Fitting a nanobody to a strand surface of DoxX

The site on DoxX from Priestia posed a problem of mixed chemistry. Its strands displayed aromatic and aliphatic side chains among acidic and amide groups, so a binder had to cover nonpolar surface without leaving polar groups deprived of both water and a partner. Every structure and every effect on binding described here was computed, not measured.

Target sequence: MKYGEREFTLQLRNRINKIEQELRDVTMKLEQIYTPLFQKQNLDLFVKFEVTNGDHFDEGYESVVIIFINDDIEGDMLDFYNVVVWKCSRTFLGIPLSKKIFGSKVIGELVGESLSDIKVELETHLDDFLELPD

Starting nanobody, numbered sequentially rather than by an antibody scheme: DVQLVESGGGLVQPGGSLRLSCAASGFTSSINIMGWFRQAPGKEREFIGAIYTKIGFTFYAVSEKGRFTISRDNSKNTLYLQMNSLRPEDTAVYYCAAGPGYRRGDGLFDYWGQGTLVTVSS

The two are predicted to dock like this:
Amino acid sequence: MKYGEREFTLQLRNRINKIEQELRDVTMKLEQIYTPLFQKQNLDLFVKFEVTNGDHFDEGYESVVIIFINDDIEGDMLDFYNVVVWKCSRTFLGIPLSKKIFGSKVIGELVGESLSDIKVELETHLDDFLELPD
Amino acid sequence: DVQLVESGGGLVQPGGSLRLSCAASGFTSSINIMGWFRQAPGKEREFIGAIYTKIGFTFYAVSEKGRFTISRDNSKNTLYLQMNSLRPEDTAVYYCAAGPGYRRGDGLFDYWGQGTLVTVSS
């Protein structure tokens, strides 16, 4: 879902904060649960929630869930998966910009899935990977 | 488009160190991830590590942890690979890669450099 600057309210900020905190907790738990299962297959697993520094409504702010899977034996990156949670970017006529110019505006984009849907997506991704022979 | 140019390769003795550089130019605002790969003769290309450029989060192949460090100079749009305690099996062509970092692995690294040769030999 996309939000313009007029929609950058305390209510929206609180909604973003809640989603981010819950996903931080989910990623920590998933990494804890799944790391031993991946290690049995000689796979290294990272499940992280990361954010840029700064305010939620600043252009360039981004929060993201990252899954990284690596093969311990062959040293190959087997999977890199991410879900962008909240991202603020500057646009002009719908075109992303890296500079502030007159007439440009900041657009925020919140992940469209519910928290429960994201959790199921992440779990399904991890479970599906574990079913592959190595 | 984005151009990537690696430098810093060369001959080094076992146990030595080397720092590779990757300079990015062009439409670099579309780059959200940068990384290092290598390919030894007769082997498949191997992932070393990467950085999420905006966040600064780094991650590494497990086999390379502790010896190799990825860093980035935002002001110069330059990616570095510091390699320490080098061994003959580290001999390879080292590639810089960059891309948008889309959801799932597709489109992670769209741009690749030509590579720089590192030879570790007595």

In the starting model, the binder's CDR2 lay across target E50, V64, I66, F68 and F80. Its CDR3 made backbone hydrogen bonds to target N82 and reached the acidic pair E113 and E121. This sequence was the first working design, against which mutations were judged until a better variant replaced it.

The first step combined I55->N in CDR2 with R103->G and L108->F in CDR3, and predicted binding was weaker. Binder I55 had rested on target E50, V51 and T52, R103 had paired with target E113 and E121, and L108 had touched target F80. The variant could not be placed reliably, so no single loss could be blamed.

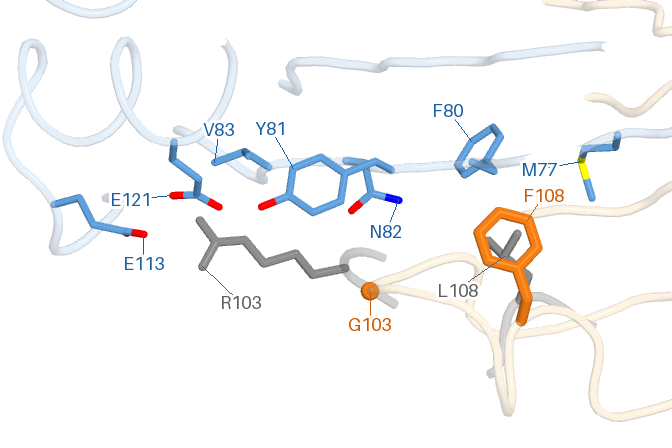
R103->G and L108->F overlaid on the earlier pose near target F80, E113 and E121, with old side chains gray, new ones orange and target residues blue. The close-ups each come from a single predicted structure, whose polar contacts are dashed; some don't hold up in repeat predictions, and the text doesn't count them.

With I55->P and F57->K in CDR2 and G107->D in CDR3, the modelled interface deteriorated. Binder F57 had covered target K48, E50 and I66, while G107 had no steady partner. No dependable pose emerged, although losing the ring or constraining the loop with proline could have contributed.

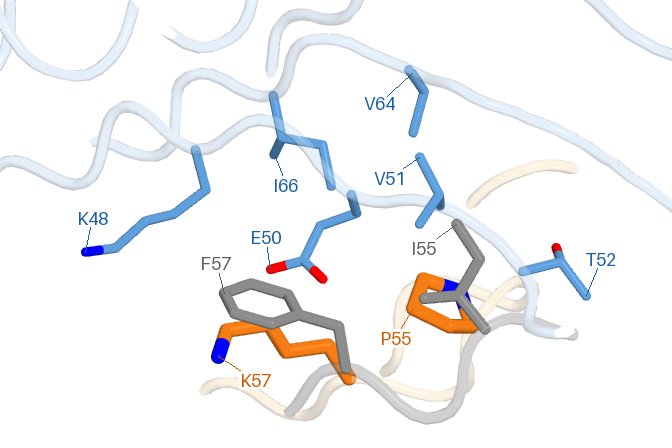
I55->P and F57->K beside target K48, E50, T52 and I66.

F59->Y, alone in CDR2, was computed to be unfavorable. The phenylalanine had nestled against target F68 and F80. The new pose was uncertain, but an added hydroxyl may have been hard to accommodate between these nonpolar rings.

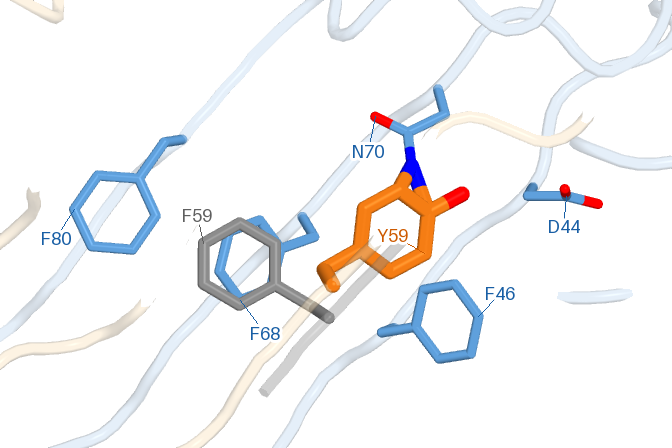
F59->Y beside target F68 and F80.

Next came F57->M in CDR2 with Y102->F and R103->F in CDR3, and the modelled interaction got weaker. Binder Y102 had bonded to target N82 through its backbone, which phenylalanine could in principle still do. The ring at 57 and the charge at 103 were gone, but without a trustworthy pose the cause stayed open.

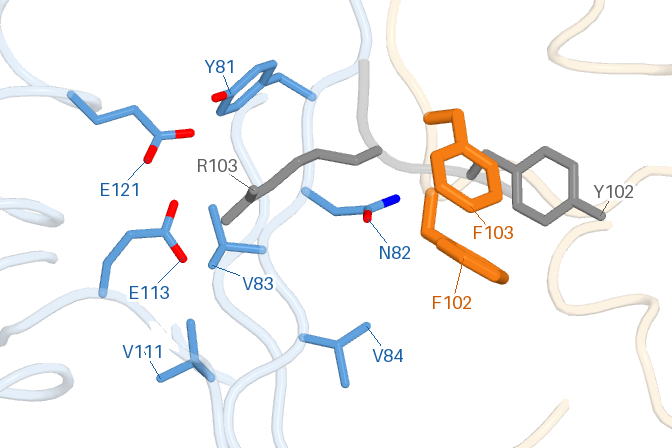
Y102->F and R103->F overlaid on the earlier pose near target N82, E113 and E121.

L108->R in CDR3 left predicted binding about the same. The leucine's contact with target F80 vanished and the arginine found no steady partner, while binder F47 and F59 gained contacts with target D76 and I66, respectively. The mutation was not kept.

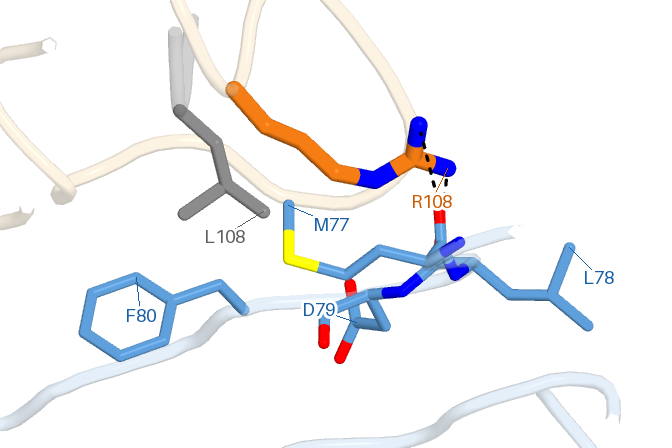
L108->R near target M77 and F80, with the old binder overlaid on the new pose.

Y52->R in CDR2 was computed to be roughly neutral. Like tyrosine, arginine lay against target V64 and I66 and hydrogen-bonded to N82, but it exchanged contact with target F80 for a salt bridge to E62. Gains and losses apparently balanced, and tyrosine stayed.

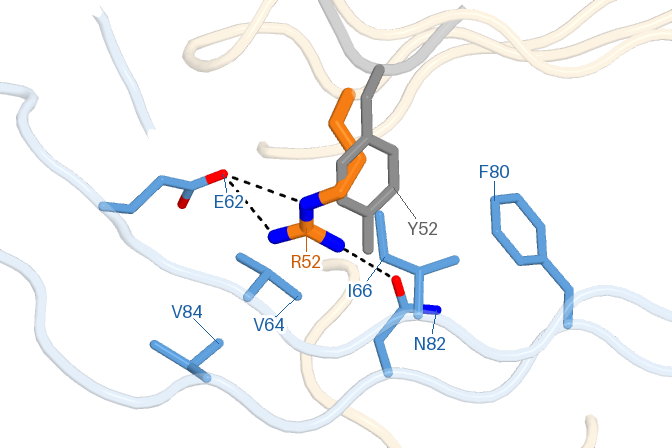
Y52->R among target E62, V64, I66, F80 and N82.

After R103->T in CDR3, the modelled interaction was about as strong as before. Threonine only grazed target N82, giving up the arginine's salt bridges and its packing against target Y81 and V83. New backbone hydrogen bonds from the framework to target D72 and G75 may have compensated. The working design remained the starting sequence.

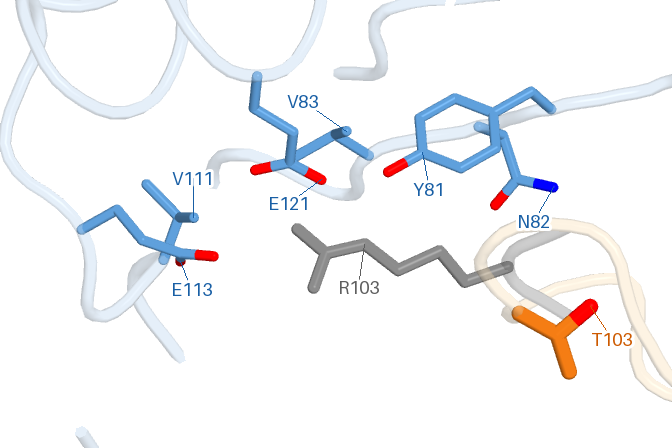
R103->T near target Y81, N82, E113 and E121.

Combining Y52->R and I55->K in CDR2 with G101->N in CDR3 weakened predicted binding. No reliable pose was found. Since Y52->R had been tolerated alone, suspicion fell on the combination, on replacing the nonpolar I55, or on restricting the glycine whose backbone had bonded to target N82.

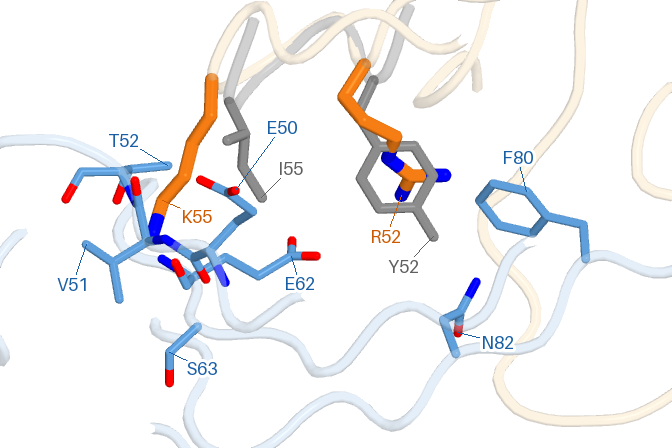
Y52->R and I55->K overlaid on the earlier pose near target E50, E62 and F80.

When I55->V in CDR2 was paired with Y102->R in CDR3, the modelled interface improved. Valine preserved the contacts with target E50, V51 and T52. Arginine added a salt bridge to target D79 and a backbone-to-backbone hydrogen bond with N82, although binder G101 lost its bond to that residue. The charge pair was a plausible contributor, but neither mutation was tested alone. Both entered the working design.

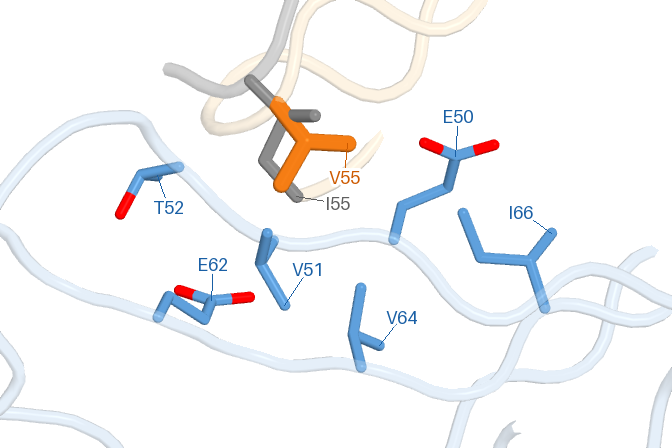
I55->V beside target E50, V51 and T52.

T53->V in CDR2 made predicted binding much stronger. Neither side chain steadily touched the target, and the new contact between binder A50 and target F80 hardly explained so large an effect. Exchanging a hydroxyl for a methyl group may have settled the loop in a more suitable shape. The valine was carried forward.

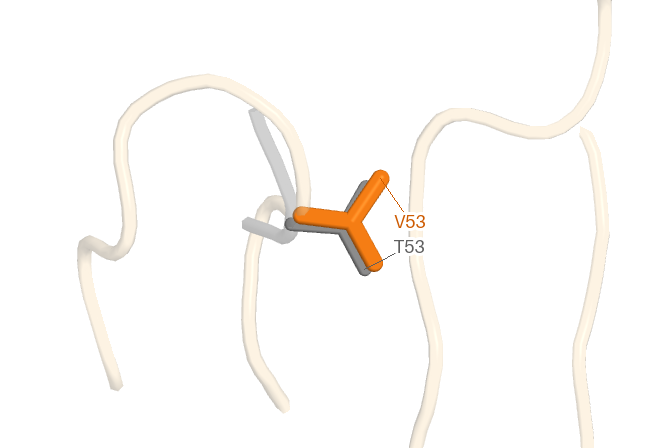
T53->V, with no target residue close enough to be drawn.

Y52->K in CDR2 with R103->K in CDR3 was computed to be strongly unfavorable. Binder K52 formed a salt bridge to target E62, where tyrosine had by now made a hydrogen bond, but no longer touched N82. Binder K103 retained target Y81 while losing V83 and the bridges to E113 and E121. Positive charge alone thus did not reproduce arginine's contacts, though either mutation could have caused the decline.

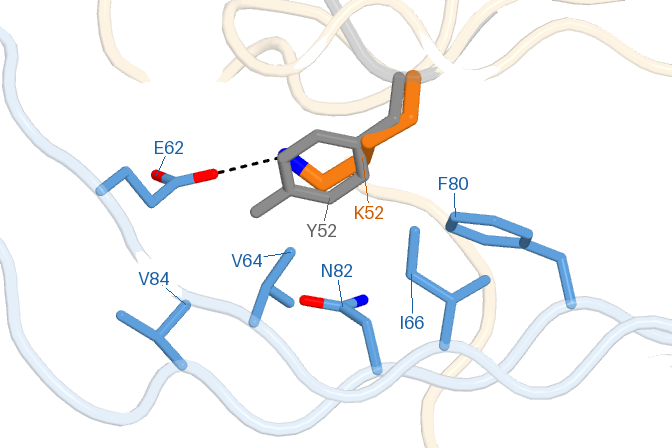
Y52->K among target E62, V64, I66, F80 and N82.

With N32->H and I33->Y in CDR1 and K54->H in CDR2, the modelled interface deteriorated sharply. Binder H32 only brushed the target, H54 stayed against target E62, and Y33 kept target F80 while adding a hydrogen bond to N82. However, binder Y52 lost target F80, and binder P100 lost its backbone bond to N82. The larger ring at 33 perhaps displaced its neighbors.

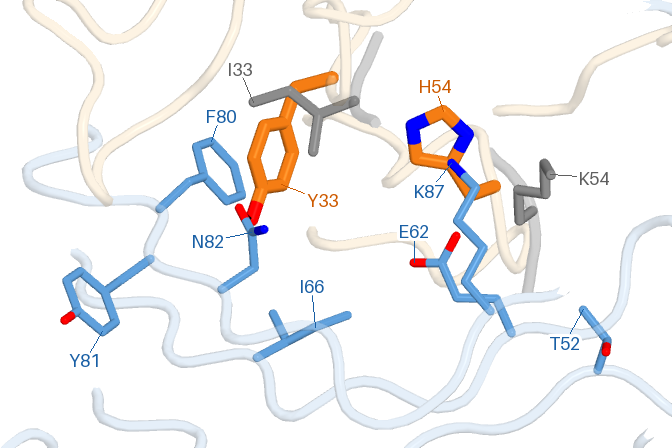
I33->Y and K54->H near target E62, F80, N82 and K87.

On its own, K54->S in CDR2 made little difference to predicted binding. Serine removed a positive charge near target K87 and hydrogen-bonded to target E62, but binder A50 and F59 lost some packing, possibly offsetting the benefit. The working design was unchanged.

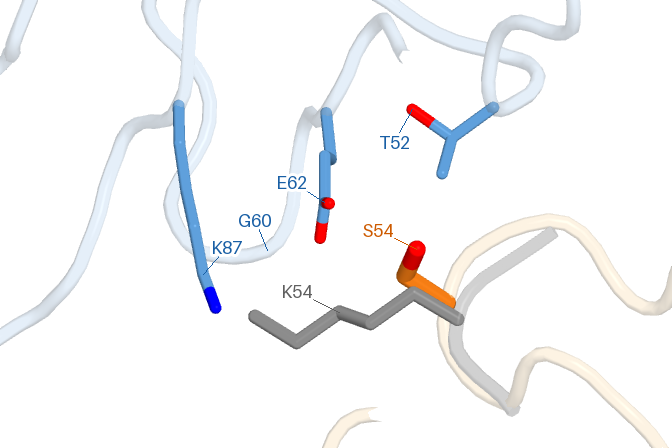
K54->S near target T52, E62 and K87.

R103->I in CDR3 made the modelled interaction much weaker. Isoleucine held none of the arginine's contacts with target Y81, V83, E113 and E121. Threonine had been tolerated here, but in an earlier sequence and with new framework hydrogen bonds that did not appear this time. The cost of losing arginine therefore seemed to depend on context.

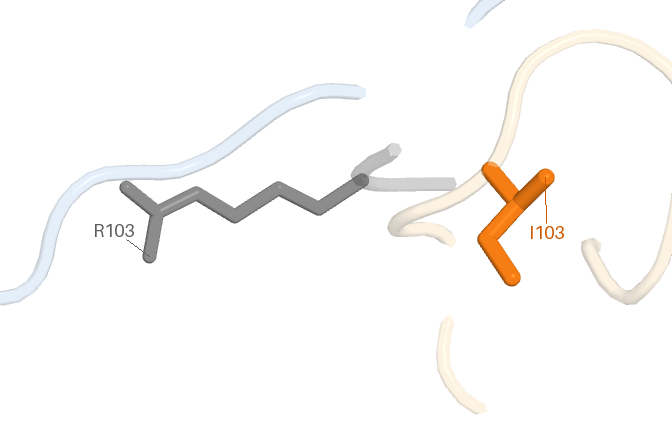
R103->I, with the old binder overlaid on the new pose and no target residue close enough to be drawn.

Together, N32->T in CDR1, K54->S in CDR2 and R104->Y in CDR3 were computed to be favorable. Binder position 32 remained marginal, while S54 hydrogen-bonded to target T52 and E62. Binder R104 had by then formed salt bridges to target E113 and E121; tyrosine replaced these with hydrogen bonds and lay against E121. Because serine alone had been neutral, the gain probably required at least one of its companions. All three were kept.

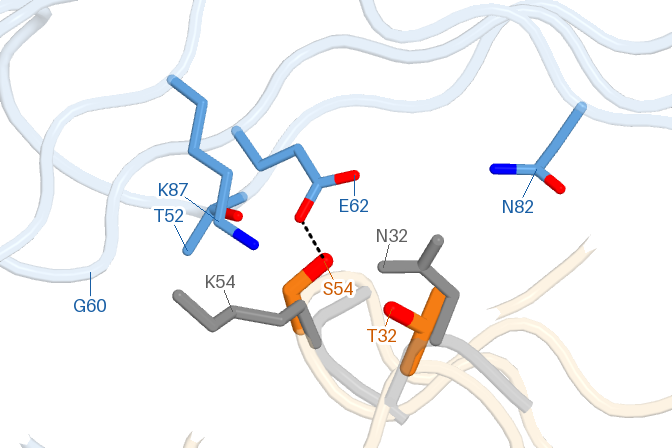
K54->S and N32->T near target T52, E62, N82 and K87.

Following V55->L in CDR2, predicted binding was far weaker. Leucine still touched target E50 and V51 but traded V64 for T52. Binder S54 lost its backbone bond to target T52, and binder Y52 its bond to target N82. Since isoleucine had fitted earlier, branching near the backbone may have mattered more than size. Valine was retained.

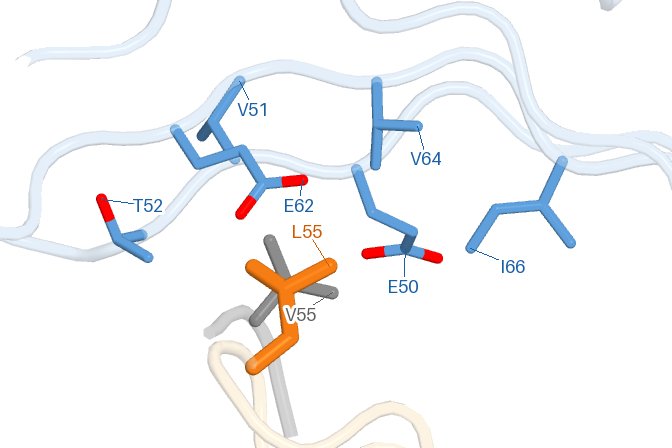
V55->L beside target E50, V51, T52 and V64.

The best design carried N32->T, T53->V, K54->S, I55->V, Y102->R and R104->Y. Its predicted binding was much stronger than that of the starting nanobody, and its interface was modelled with confidence.

Final sequence: DVQLVESGGGLVQPGGSLRLSCAASGFTSSITIMGWFRQAPGKEREFIGAIYVSVGFTFYAVSEKGRFTISRDNSKNTLYLQMNSLRPEDTAVYYCAAGPGRRYGDGLFDYWGQGTLVTVSS

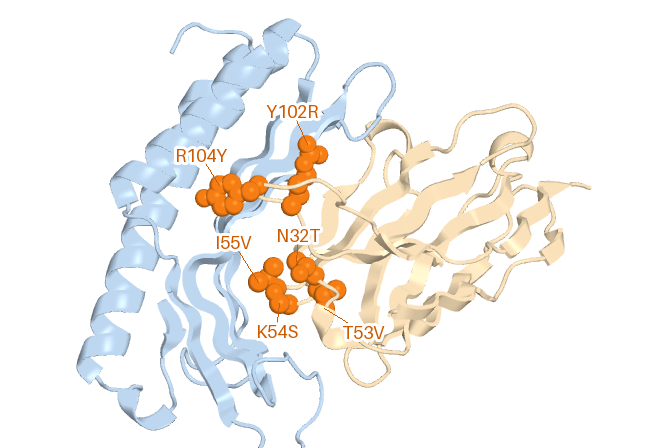
The whole final complex, with the target pale blue, the binder pale orange and side chains that differ from the start as orange spheres.

The predictions favored a nonpolar center bordered by matched polar groups. Aromatic binder residues F47, Y52, F57 and F59, helped by I33 and L108, covered target V64, I66, F68, M77 and F80. In CDR2, valine suited both the contact position 55 and position 53, which had no steady target contact, while a small hydroxyl group at 54 met target E62. In CDR3, the favored arrangement had R102 pairing with target D79 and holding N82 through its backbone, with R103 and Y104 engaging target E113 and E121.

The clearest things to avoid, each computed to be unfavorable alone, were tyrosine at binder position 59, leucine at 55 and isoleucine at 103. Lysine at 52 or 103, a bulky ring at 33 and loss of the ring at 57 were disfavored only in combinations, so those warnings were less certain.